Refining a nanobody against an actinomycete carrier domain

The starting design is a 122-residue nanobody that lies across a helix and the neighboring loops of its target, a carrier domain-containing protein from Actinomycetes. All structures and binding outcomes described here are computed predictions, not measurements.

Target sequence: MDHTDGVVLAAIRAHATAILPDLAPADIVPERTLAELGLNSVDRSEVVTNVMDDLDVLVPITEFRQAMPVAELVVLFERYR

Starting nanobody: EVQLVESGGGVVQPGGSLRLSCAASGFTFSNDFVYWYRQAAGIERELIASILLGDKTIYVDSVKGRFTISRDNSENTMYLQMNSLRAEDTGLYYCARARGFSDDDEPPELYWGQGTLVTVSS

Structure prediction before any mutation:
């Protein structure tokens, strides 16, 4: 395992739940997308920005697609670490 | 329409400094993701620095500690201060802009300037 289920996932969960406080971290499972969890386009931009900031990782915004499952987001962030 | 115009490139010796500017029209930098990319001969453009939402700056490792990205929203201009330049920093430098996510399925698109050439030669 090359770190995909640790630090990045925790950062995604922390920032998503900060925006939607009724969302439990356990609801943010690898196979769901942020949109399916109720985050709108502005919310999703904020989450990925905050994760980049937390991890000091620069990912081009064009790498992100609207329908990316959380597992794919984790892999993407790990690729640019 | 969105336009980006880079300037400030030139020829400099190793260890020298340059400050690049990127003037924007058709949008404001404060609401978008903004970037500096560079392209050396024979290589694809590489992302080197960004200003994220909330004015946090992030850099790739090869430029950390040497380059500083900033913006002046009153002049709608972004800057790249480049210090301790090395021969491998030679290339065409582009500023770029992308909007964040939309409710469409399409990924965000980058808009580019024409680039400004930086040559670091001994």
């Amino acid at each position: 395992m090359d770190h995909t289920d640790g630090v990045v996932l925790a950062a995604i969960r922390a920032h998503a739940t900060a925006i939607l406080p009724d969302l439990a971290p356990a609801d943010i499972v690898p196979e769901r997308t942020l949109a399916e969890l109720g985050l709108n386009s502005v919310d999703r931009s904020e989450v990925v920005t905050n994760v980049m900031d937390d991890l000091d990782v620069l990912v081009p915004i064009t790498e992100f697609r609207q329908a990316m499952p959380v597992a794919e987001l984790v892999v993407l962030f790990e690729r640019y670490r | 329409e969105v336009q980006l115009v880079e300037s400030g490139g030139g020829v400099v010796q190793p260890g020298g400094s340059l400050r690049l500017s990127c003037a924007a029209s058709g949008f404001t930098f404060s609401n978008d993701f903004v970037y500096w990319y560079r392209q050396a001969a024979g290589i694809e453009r590489e992302l080197i620095a960004s200003i994220l939402l909330g004015d946090k700056t992030i850099y790739v490792d090869s430029v950390k500690g040497r380059f500083t990205i900033s913006r002046d929203n009153s002049e709608n201009t972004m800057y790249l201060q480049m210090n301790s330049l090395r021969a491998e920093d030679t290339g065409l430098y582009y500023c770029a802009r992308a909007r964040g996510f939309s409710d469409d399925d399409e990924p965000p698109e980058l808009y580019w300037g024409q680039g400004t050439l930086v040559t670091v030669s001994s």

Residues are numbered sequentially along each chain, not by an antibody convention. In the binder's CDR1, F33 and Y35 meet target I61. In CDR2, L52 and L53 rest on the helix around target T49, K56 forms a salt bridge with target D53, and I58 reaches toward target M52 and L58. In CDR3, F101 lies among target S41, R44, S45, V48 and F64. The framework contributes L47, against target L58 and P60, and K64, paired with target D56.

Round 1 tests S50->N/F101->I/D105->I. This binder is predicted to bind less avidly than the starting design. It gives up the aromatic ring at 101 and alters residues that touched target L58 and Q66. The variant cannot be placed reliably, so its new contacts are unknown, and the starting design stands.

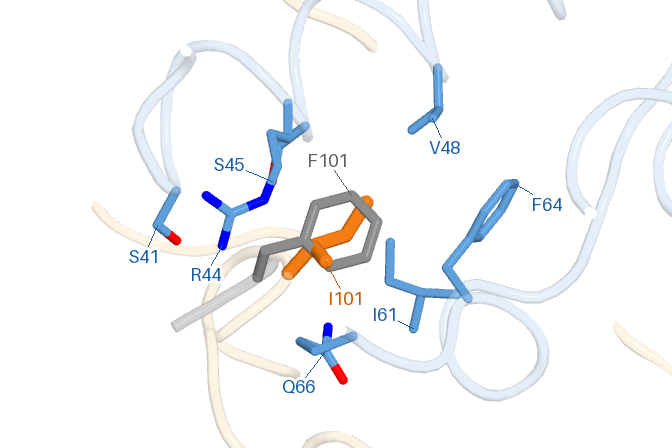
F101->I near target S41, R44, S45, V48 and F64, with the old side chain gray, the new one orange and target residues blue. Only one of the repeated predictions is pictured each time, with dashes for its possible hydrogen bonds; some don't hold up in repeat predictions, and the text doesn't count them.

In round 2, the G54->F/A98->S/P107->D variant is expected to bind more tightly than the starting design. Two previously idle positions now reach the target: F54 lies against target E46, while D107 meets target R65 and hydrogen bonds to the Q66 backbone. Binder S98, like the alanine, only grazes target I61. Added surface and an acid beside an arginine may both help. All three substitutions are carried forward.

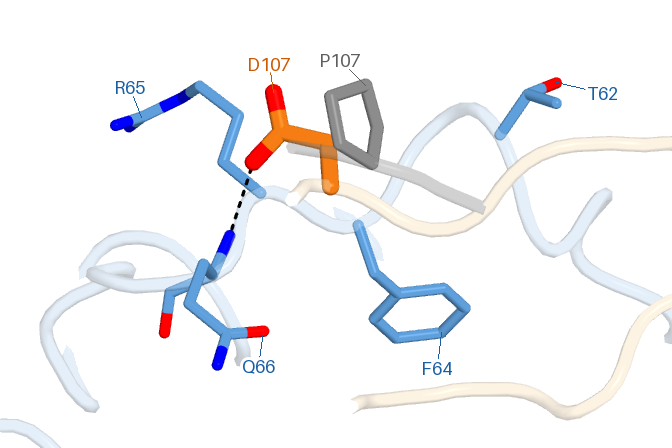
P107->D with target T62, F64, R65 and Q66.

In round 3, V34->S/I58->A/G100->P produces much tighter predicted binding than the best design so far. Binder A58 keeps target L58 but releases M52 and V57, P100 only brushes target S45, and position 34 stays out of contact. Elsewhere, binder F33 gains target M52, and Y35 gains target V59 and P60. A smaller residue at 58 may let the binder settle while proline stiffens CDR3, but this round cannot apportion the credit. All three are kept.

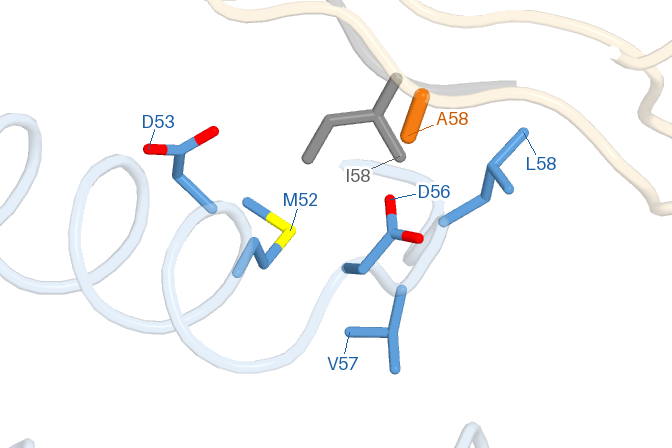
I58->A with target M52, V57 and L58.

Round 4 tests Y35->F/F101->I/S102->P, which, per the model, sharply lowers affinity. Lacking the hydroxyl, F35 loses the hydrogen bonds to the backbone of target V59 and I61. Binder I101 still meets target V48, I61 and F64 but no longer packs along S41, R44 and S45, while the P102 backbone bonds to target R44. Any of these changes could be responsible, and none is kept.

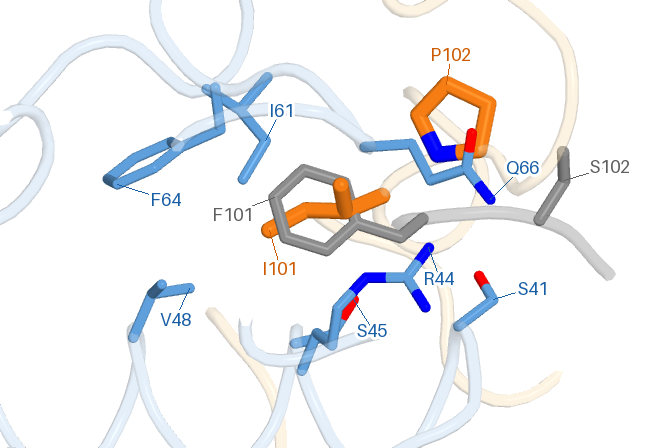
F101->I/S102->P with target S41, R44, S45, V48 and F64.

For S50->I/F54->N/A58->Y, in round 5, predicted affinity is severely compromised. No dependable binding arrangement emerges. Binder S50 and A58 both sat against target L58, so larger side chains may crowd that spot, and the ring that met target E46 is also gone. The set is discarded.

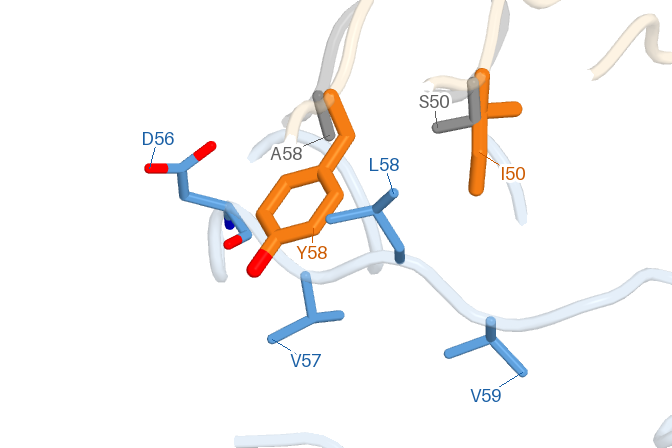
A58->Y/S50->I near target D56, V57, L58 and V59, with the variant laid onto the earlier design's pose.

With T28->I/F101->S/D103->S in place in round 6, predicted binding falls steeply. Neither serine holds a stable contact, so the broad packing of F101 and the hydrogen bond from D103 to target S41 both vanish. Binder position 28 is out of contact before and after, which points to CDR3 as the likelier cause. The round 3 design remains the best so far.

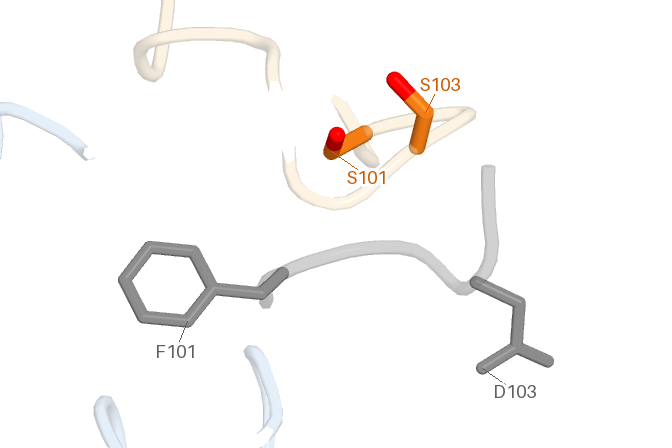
F101->S/D103->S, with the old binder laid onto the new pose and no target residue near enough to draw.

In round 7, the binder with Y35->L is predicted to bind more avidly than the best design so far. Leucine keeps the contact with target I61 but gives up P60 and the tyrosine's hydrogen bonds. Meanwhile, binder N31 reaches target V42, K56 bonds to target N50, and K64 bonds to the backbone of target D56. A compact aliphatic group may suit I61 and let the wider interface seat better. The lost hydroxyl thus looks a less likely explanation for round 4. L35 is carried forward.

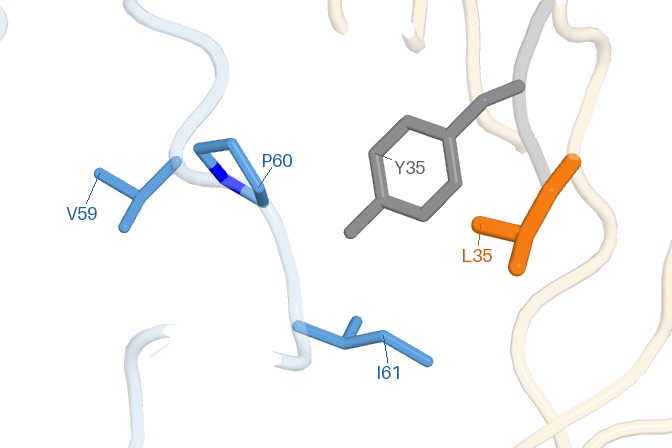
Y35->L with target V59, P60 and I61.

In round 8, the S50->R/L53->D/P100->L variant is expected to bind far less tightly than the best design so far. Binder R50 gains a salt bridge to target D53, but the new aspartate loses the leucine's hold on target S45, E46 and T49, perhaps repelled by E46. Binder P100 by now nestles against target S45, I61 and F64 and bonds through its backbone to Q66; leucine keeps the packing without that bond. None is kept.

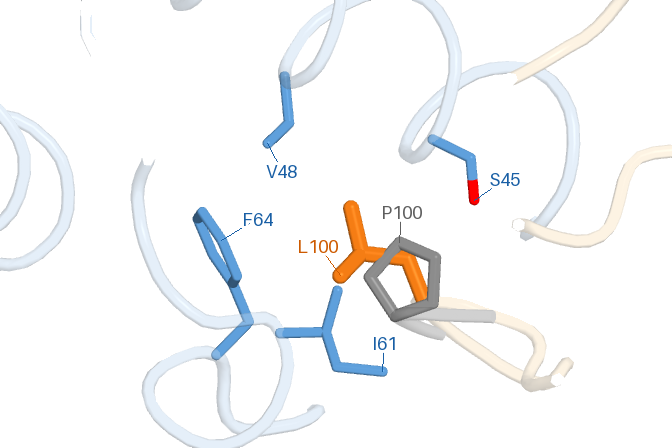
P100->L with target S45, V48, I61 and F64.

In round 9, L52->S/P100->Y/F101->N produces much looser modelled binding than the best design so far. Binder S52 retains target T49 but loses M52, and Y100 and N101 merely skim the area around target S41. The loop appears to lose its grip on the hydrophobic patch of target V48, I61 and F64. The variant is set aside.

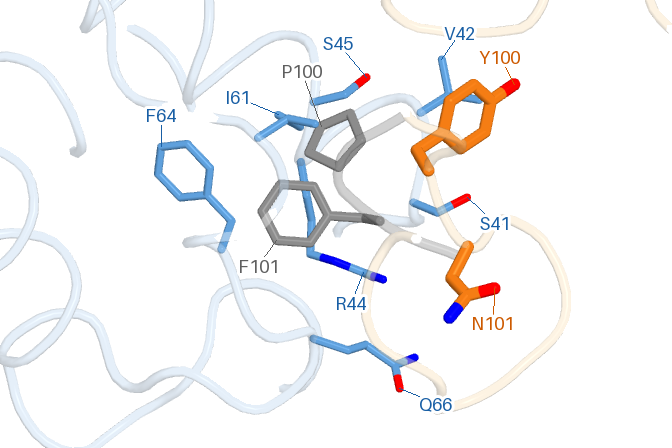
P100->Y/F101->N with target S41, R44, S45, I61 and F64.

Round 10 tests A58->M, which, per the model, lowers affinity. Methionine reaches beyond target L58 to M52, D56 and V57, much as the original isoleucine did. More contact is not necessarily a better fit: the extra bulk may hinder seating elsewhere, and binder K56 does lose target T49. Alanine stays.

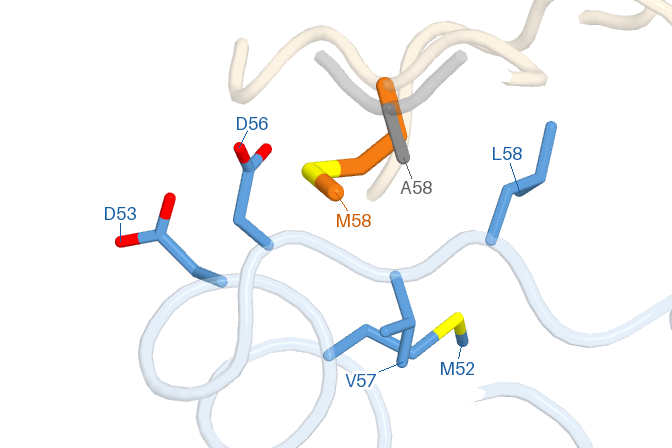
A58->M with target M52, D56, V57 and L58.

For L52->V/K56->S/S102->E, in round 11, predicted affinity is badly compromised. The substitutions shorten the side chain on target T49 and M52, remove the lysine that paired with target D53 and N50, and add an acid to an already acidic CDR3. The variant's placement is too uncertain for contacts to explain the result, and it is dropped.

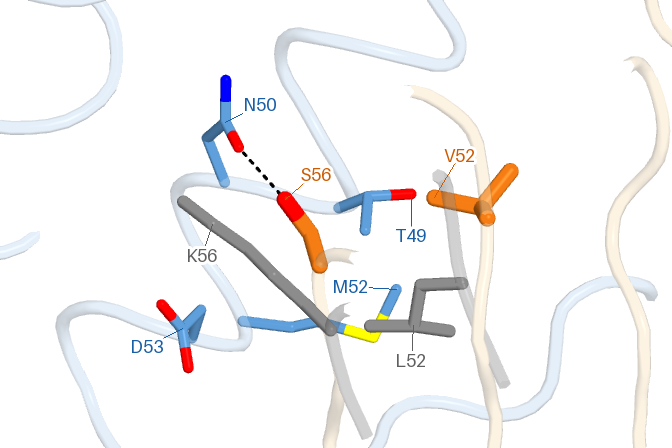
K56->S/L52->V with target T49, N50, M52 and D53.

With S50->G/A58->G/F101->K in place in round 12, computed binding falls sharply. Both glycines scarcely reach target L58. Binder K101 offers only a backbone hydrogen bond to target S41, and neighboring P100 loses target F64 and Q66. A charged chain is probably a poor substitute for a ring between hydrophobic residues and the positive target R44. The round 7 design stands.

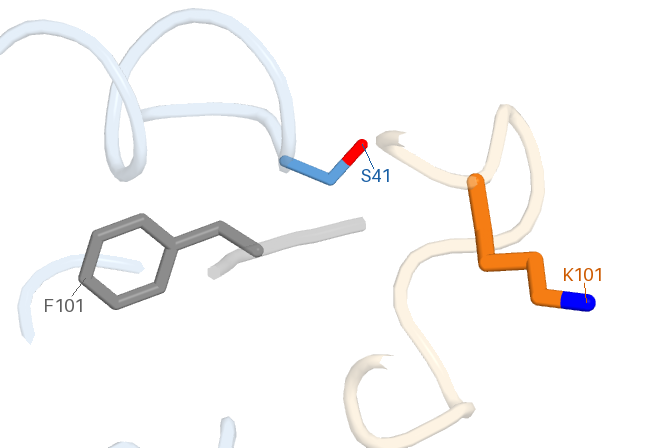
F101->K near target S41, with the old binder laid onto the new pose.

In round 13, the binder with F54->V is predicted to bind less avidly than the best design so far. The phenylalanine lay across target E46 and T49, whereas valine makes no lasting contact. With no other contacts changing, the ring's reach is the likely advantage, and F54 is retained.

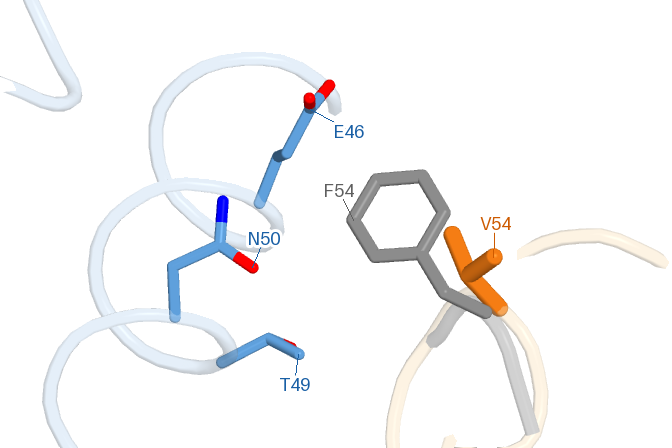
F54->V with target E46, T49 and N50.

In round 14, the F54->G/A58->I/P100->A variant is expected to bind much less tightly than the best design so far. Glycine forfeits target E46 and T49, isoleucine restores bulk near target M52 and V57, and alanine only grazes the patch that proline covered. The first two changes echo rounds 13 and 10, so several penalties may be adding up. None is kept.

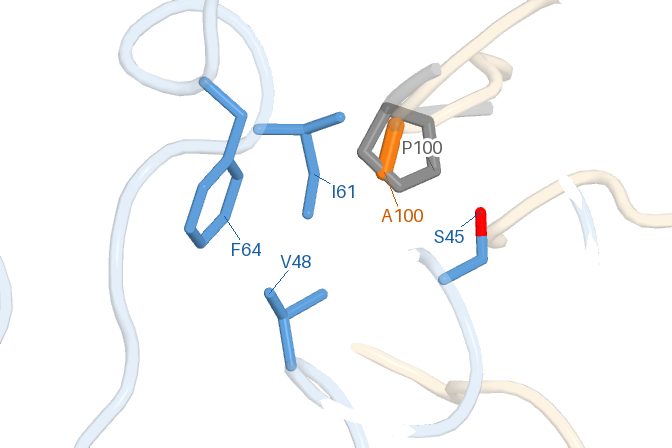
P100->A with target S45, V48, I61 and F64.

In round 15, F101->T/S102->T/L110->V produces far looser predicted binding than the best design so far. Binder T101 hardly reaches target S41, and T102 loses the serine's backbone hydrogen bonds to target R44 and Q66. Position 110 is peripheral with either residue. Adjacent beta-branched residues may distort the loop, compounding the loss of the ring. The set is discarded.

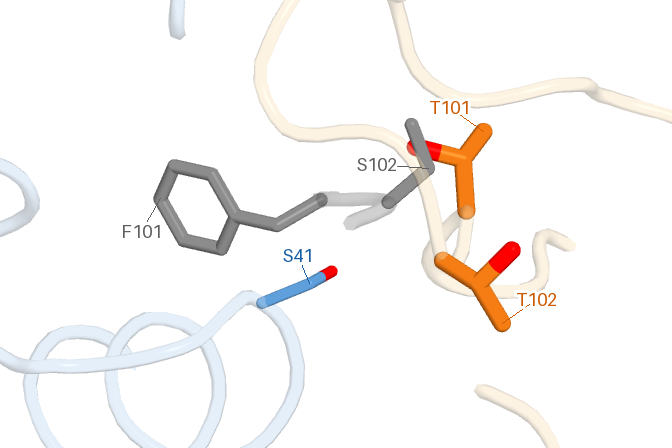
F101->T/S102->T near target S41, with the old binder laid onto the new pose.

Round 16 tests P100->G, which, per the model, greatly lowers affinity. Glycine only brushes target S45 and I61 and loses F64 and Q66, while binder L35 also parts from target I61. This lone reversal isolates the value of proline, which probably both fills space and restrains the loop. P100 stays.

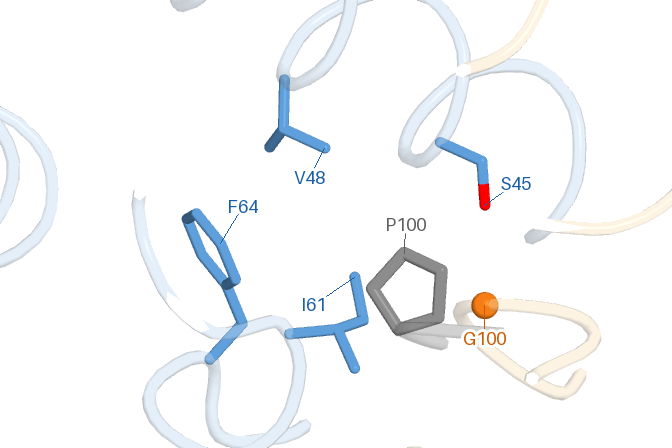
P100->G with target S45, V48, I61 and F64.

The best design overall is that of round 7, carrying V34->S/Y35->L/G54->F/I58->A/A98->S/G100->P/P107->D. It is predicted to bind far better than the start, and its interface is modelled with confidence.

Final nanobody: EVQLVESGGGVVQPGGSLRLSCAASGFTFSNDFSLWYRQAAGIERELIASILLFDKTAYVDSVKGRFTISRDNSENTMYLQMNSLRAEDTGLYYCARSRPFSDDDEDPELYWGQGTLVTVSS

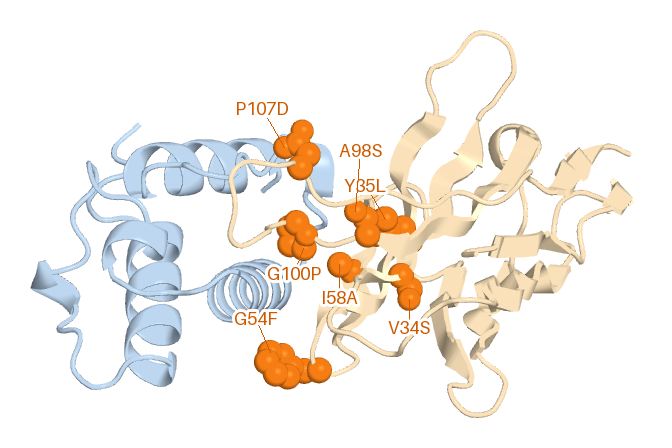
The whole final complex, with the target pale blue, the binder pale orange and side chains that differ from the start as orange spheres.

Against this target, the predictions favor a rigid proline at binder position 100 followed by phenylalanine at 101, together covering target S45, V48, I61 and F64. Binder S102 and D103 edge this patch with hydrogen bonds to target S41, R44 and Q66. Every variant replacing F101 fares worse, though always alongside other substitutions. Single substitutions support proline over glycine at 100, leucine over tyrosine at 35, phenylalanine over valine at 54, and alanine over methionine at 58. The separate contributions of S34, S98 and D107 remain unknown.

Along the helix, the favored design keeps nonpolar L52, L53 and F54 around target T49, and offers lysines at 56 and 64 to target D53 and D56. The predictions argue against bulk at 58, a short side chain at 54, flexibility at 100 and, less directly, against trading the hydrophobic side chains at 52, 53 and 101 for smaller or polar ones.